A binder at this site faced a mixed chemical problem: a surface made mostly of β-strands, where greasy valines lay among acidic side chains. Covering the valines could shed water favorably, but covering a carboxylate without offering it a partner would carry a cost. The target was an (S)-ureidoglycine aminohydrolase cupin domain-containing protein from Microbacteriaceae, and the binder was a 126-residue nanobody. All structures and binding effects here are model predictions, not experimental findings.

Target sequence: MTAVEGLDPVVALAVDVPLDAVQVDDVLDGEPATGTVVLGEFDGREYGVWEITPGAMSDVENDEFFVVVAGAGSVEFLDDEVVVHLVPGSVMTLSAGARTIWTVTQTLRKVWMAT

Starting nanobody: QVQLVESGGGPVEAGGSLRLSCAASGRDLDDLTMAWFRQAPGKEREFLSVLTPDIPRPSIADSVKGRFTMSRDPAKITVYLQMNGLKPEDTAVYYCAAMPPGELVRYKDPNRYDDWGQGTQVTVSS

A model of the two together, with the target as the first chain:
């Protein structure tokens, strides 16, 4: 059973997120691991939970909206030449193709929706 | 507000190395964005490098990547700019600067930095 009417809430912090080590070519520091779980769709857009453990990694983003629900870290947006500091409660969007470096100090979990 | 003092500048031959220091007045620098800029004669102030809180790796300007790097001492009251392979075009006054904590850091914009050192002269001869 994969269909949900939107009446079965999920506790984002209680979701089990299987983690895999970040590919060595993308690691800048430590031994970060990441994972994602798709929880469902809303209006044709997937949403779920993503988690990353301490360390640093490079990434290329997809279009998405997210809310940080746990942890701490920063994201450098290489093309925009800015750093964004993230805490629980941080809300922002990512644009497809953005080149980023995530530096995580406390295991960070975000709720995301593809846009 | 923090008071910053640069040191370590001076004359150096092309191909040489220098290490610049920037010390704060009795203040811990670990929650500040710290950057190095330079200003060559007749030119505008140029971003070189930055260390932001919680990120141990500096962001380095493309123009000096591979030759310059930035670090913070363990006591967190001094930042350094290590300059290798110096060229005559590196001749400039070098400044350190500090930006207060914030959720968004536009680190290349000199107008975002509240506190600046007096500068230290680096002169590279051929």

Numbering runs sequentially along each chain, without an antibody scheme. At the start, the binder's CDR2 lay against target L28, S74, E76, V83 and T103, while CDR3 ran along the target strand from E81 to H85, making backbone hydrogen bonds.

## Round 1: Y107F

Y107F reduced predicted engagement relative to the starting design and was dropped. In CDR3, the tyrosine had packed against target E81, V82 and V83 and hydrogen-bonded to E76. Phenylalanine kept the packing but lacked the hydroxyl, suggesting that the bond to the carboxylate mattered.

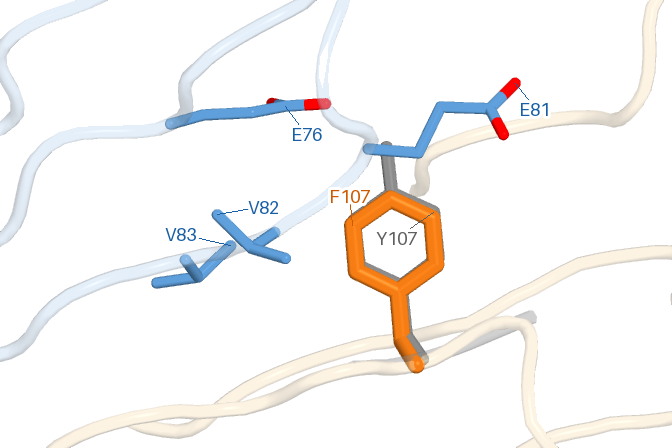
Y107F beside target E76, E81, V82 and V83, with the old side chain gray, the new one orange and target residues blue. Dashes in these pictures mark polar contacts in a single prediction; the text goes by what most predictions agree on, which may be fewer bonds.

## Round 2: D54E

The D54E variant was predicted to bind about as strongly as the running best, which stayed in place. The CDR2 aspartate had only grazed target T103 and T105. The longer glutamate rested against T105, apparently to little benefit.

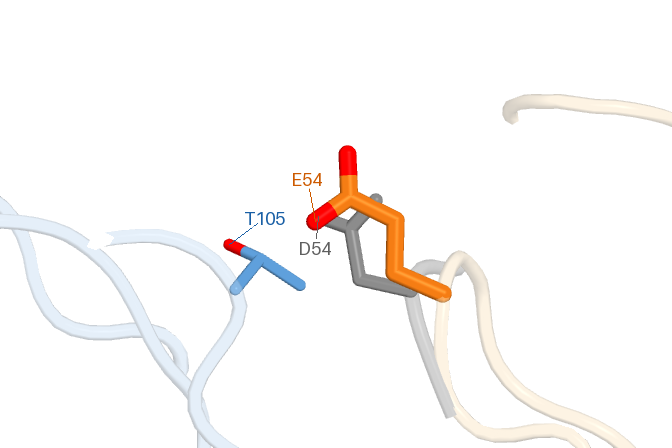
D54E beside target T105.

## Round 3: R57F and E103V

Together, R57F and E103V tightened the predicted grip, and both were carried forward. In CDR2, the arginine had touched target L28 and hydrogen-bonded to T103. Phenylalanine gave up that bond but nestled among L28, D29, A56 and I101, a largely nonpolar patch suited to a ring. Binder P56 also gained contact with D29, while binder T52 lost V83 and binder I55 lost S74.

In CDR3, V103 kept the glutamate's backbone bond to target H85 while removing a negative charge near an acidic surface. Either substitution could have contributed.

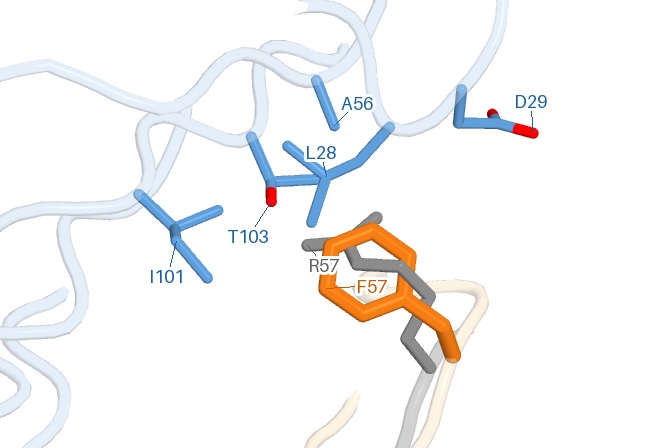
R57F among target L28, D29, A56, I101 and T103.

## Round 4: Y107R and K108R

With Y107R and K108R, predicted engagement was comparable to the running best, and neither was kept. R107 formed a salt bridge with target E76 and still touched V83, but lost the tyrosine's packing on E81 and V82. R108 lay against E81 without the lysine's salt bridge. Binder L104 gained target V84, while binder I55 lost V83 and binder S59 lost its hydrogen bond to E76. Gains and losses may have cancelled.

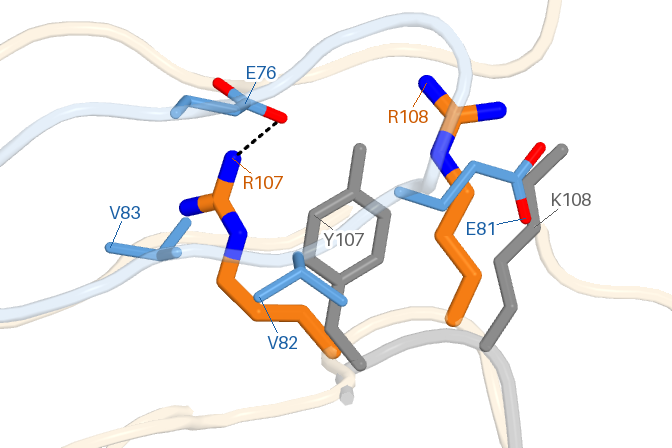
Y107R and K108R beside target E76, E81, V82 and V83.

## Round 5: T33V

The T33V variant bound about as well as the running best in the model and was not adopted. Neither side chain at this CDR1 position made steady contact with the target, which probably explains why swapping a hydroxyl for a methyl mattered little.

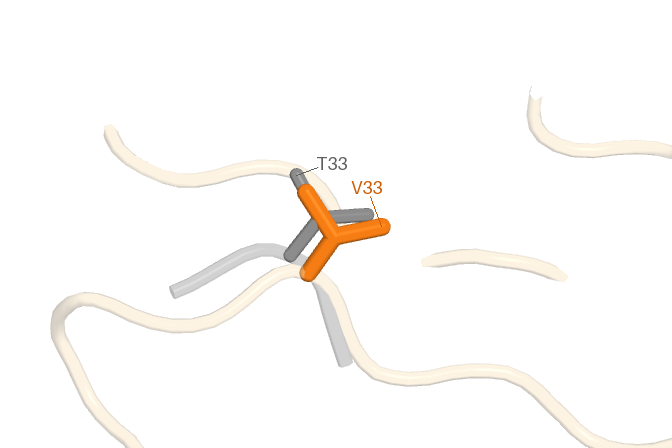
T33V, with no target residue near enough to be drawn.

## Round 6: F57L

F57L greatly loosened the predicted grip, so phenylalanine stayed. Where the ring had spanned target L28, D29, A56 and I101, leucine merely brushed L28. Hydrophobicity alone seemed insufficient without the ring's reach and flat face.

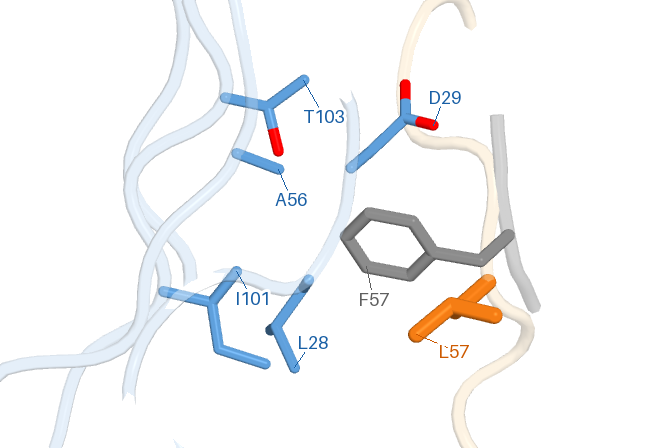
F57L among target L28, D29, A56, I101 and T103.

## Round 7: P53S and P56H

Predicted engagement fell sharply with P53S and P56H, and both were discarded. Binder P53 had only skimmed target H85, while P56 had rested on D29. The variant could not be placed reliably on the target, so its contacts were unknown. Losing both prolines may have relaxed the shape of CDR2, but neither substitution could be singled out.

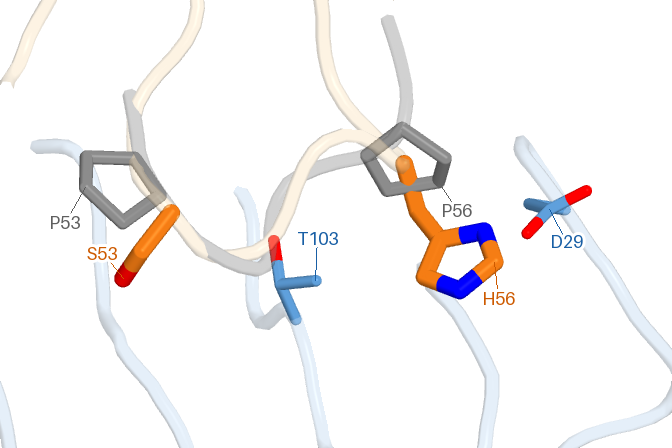
P53S and P56H near target D29 and T103.

## Round 8: L104V

The L104V variant was predicted to bind more strongly and became the running best. The CDR3 leucine had packed against target V82, whereas valine only lightly touched V82, V83 and V84, so the contacts did not explain the gain. Perhaps β-branched valine favored the extended backbone that let its neighbors pair with the target strand.

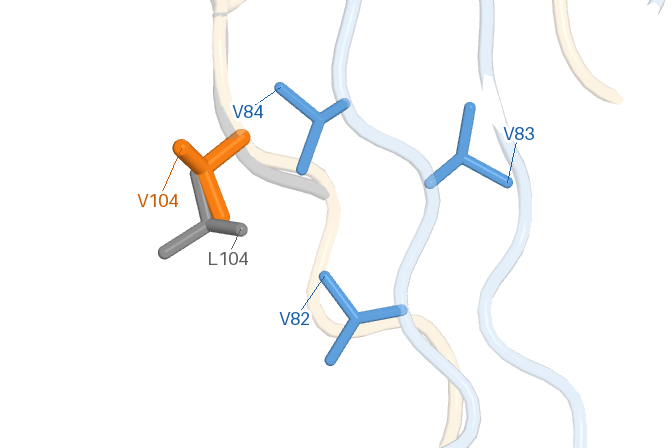
L104V beside target V82, V83 and V84.

## Round 9: V105I

V105I left the predicted grip much as it was, and valine was retained. Both residues made the same backbone hydrogen bond to target V83, although binder R106 lost its contact with V82. A main-chain interaction could plausibly accommodate either β-branched side chain.

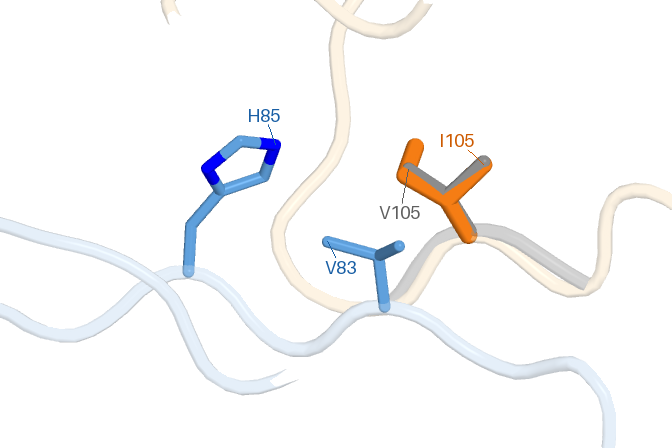
V105I beside target V83 and H85.

## Round 10: I55S

Under I55S, predicted engagement dropped far below the running best, and isoleucine stayed. It had packed against target V83 and T103 from CDR2, while serine scarcely reached T103. The small polar side chain probably left that nonpolar surface uncovered.

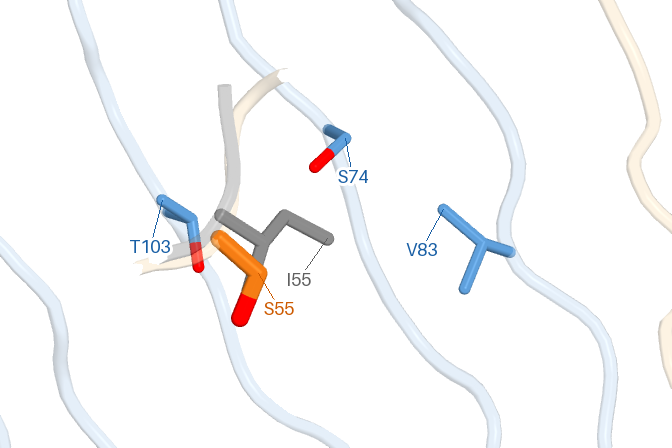
I55S near target S74, V83 and T103.

## Round 11: Y107H

The Y107H variant was predicted to bind far less strongly and was set aside. Histidine kept the hydrogen bond to target E76 and the packing on E76, E81 and V82, but lost V83. Taken with the phenylalanine and arginine variants, this suggested that the position needed both a polar partner for E76 and contact with V83.

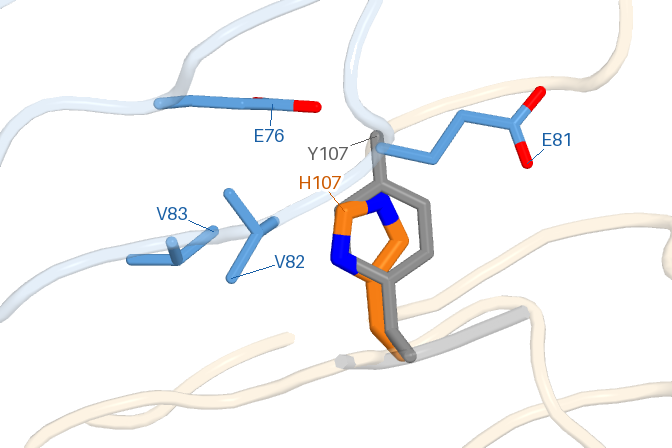
Y107H beside target E76, E81, V82 and V83.

## Round 12: F57L

F57L, now in the design carrying V104, again loosened the predicted grip severely and was not kept. Leucine packed against target L28 this time but still missed D29, A56 and I101, supporting the idea that the whole patch needed covering.

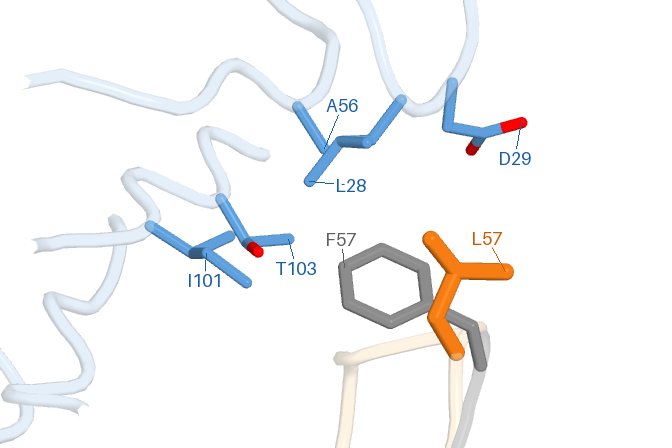
F57L with target L28, D29, A56, I101 and T103 around it.

## Round 13: F57Y

F57Y greatly reduced predicted engagement, leaving the running best unchanged. Tyrosine held target L28 and I101 and hydrogen-bonded to T103, as the original arginine had, but lost D29 and A56. Accommodating the hydroxyl may have shifted the ring, and the new bond evidently did not compensate.

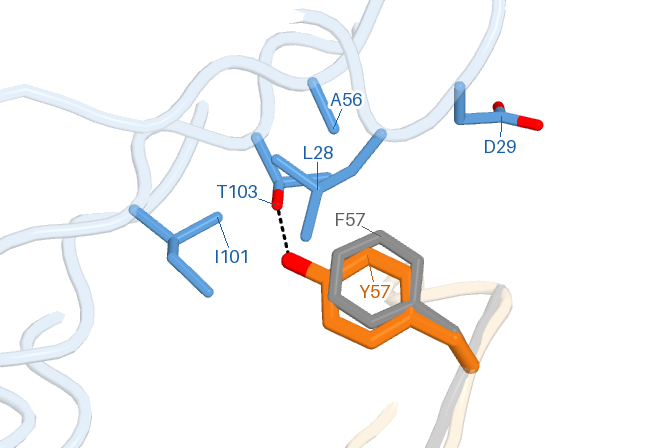
F57Y among target L28, D29, A56, I101 and T103.

## Round 14: P56S and F57L

The variant with P56S and F57L was predicted to bind much more weakly, and neither was carried forward. Serine hydrogen-bonded to target D29 in place of the proline's packing, leucine retained only L28, and binder I55 lost V83. Since F57L alone had been so costly, the serine's own effect was unclear, but it did not rescue the design.

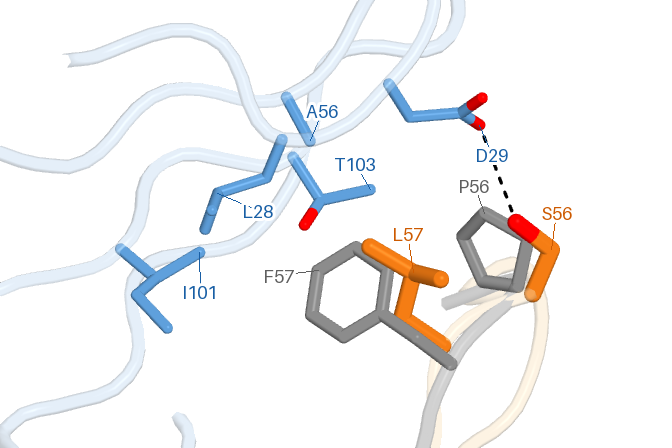
P56S and F57L near target L28, D29, A56, I101 and T103.

## Round 15: K108A

K108A tightened the predicted grip and was kept. Alanine gave up the lysine's salt bridge to target E81 but still packed against that residue, and binder Y107 gained a backbone hydrogen bond to it. The small side chain may have let CDR3 settle closer and extend its strand pairing, outweighing the lost ion pair.

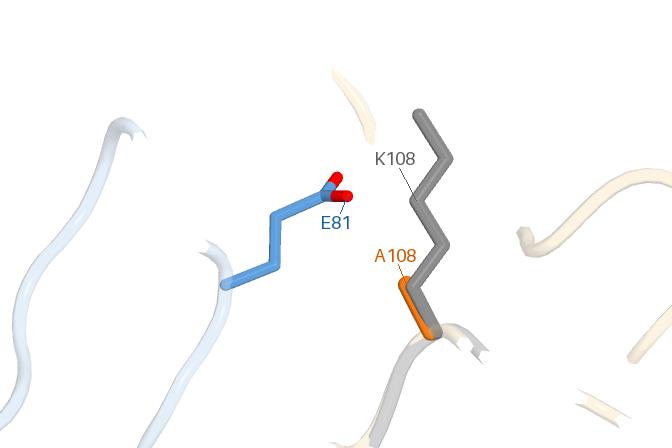
K108A beside target E81.

## The final design

The best design overall carried R57F, E103V, L104V and K108A. It had a confidently modelled interface and was predicted to bind far better than the start.

Final nanobody: QVQLVESGGGPVEAGGSLRLSCAASGRDLDDLTMAWFRQAPGKEREFLSVLTPDIPFPSIADSVKGRFTMSRDPAKITVYLQMNGLKPEDTAVYYCAAMPPGVVVRYADPNRYDDWGQGTQVTVSS

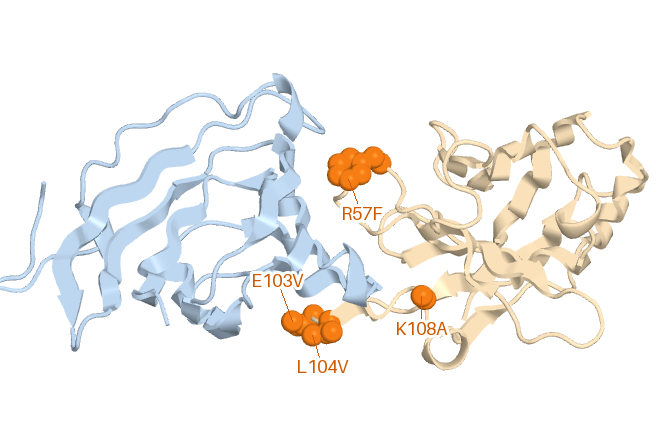
The final complex, with the target pale blue, the binder pale orange and side chains that differ from the start as orange spheres.

## What this target wants

In CDR2, the predictions favored nonpolar side chains of the right shape: phenylalanine at binder position 57 across target L28, D29, A56 and I101, and isoleucine at 55 against target V83 and T103. Binder P56 rested on D29, and binder S59 hydrogen-bonded to E76.

In CDR3, they favored backbone pairing of binder 103, 105 and 107 with target H85, V83 and E81. The preferred side chains were valine at 104, valine or isoleucine at 105, alanine at 108, and tyrosine at 107, which reached both E76 and V83. Valine at 103 was never tested alone.

The predictions argued against leucine or tyrosine at binder 57, serine at 55, phenylalanine or histidine at 107, and replacing P53 and P56 together. Despite the site's acidity, they did not reward a polar contact that came at the expense of packing or strand pairing.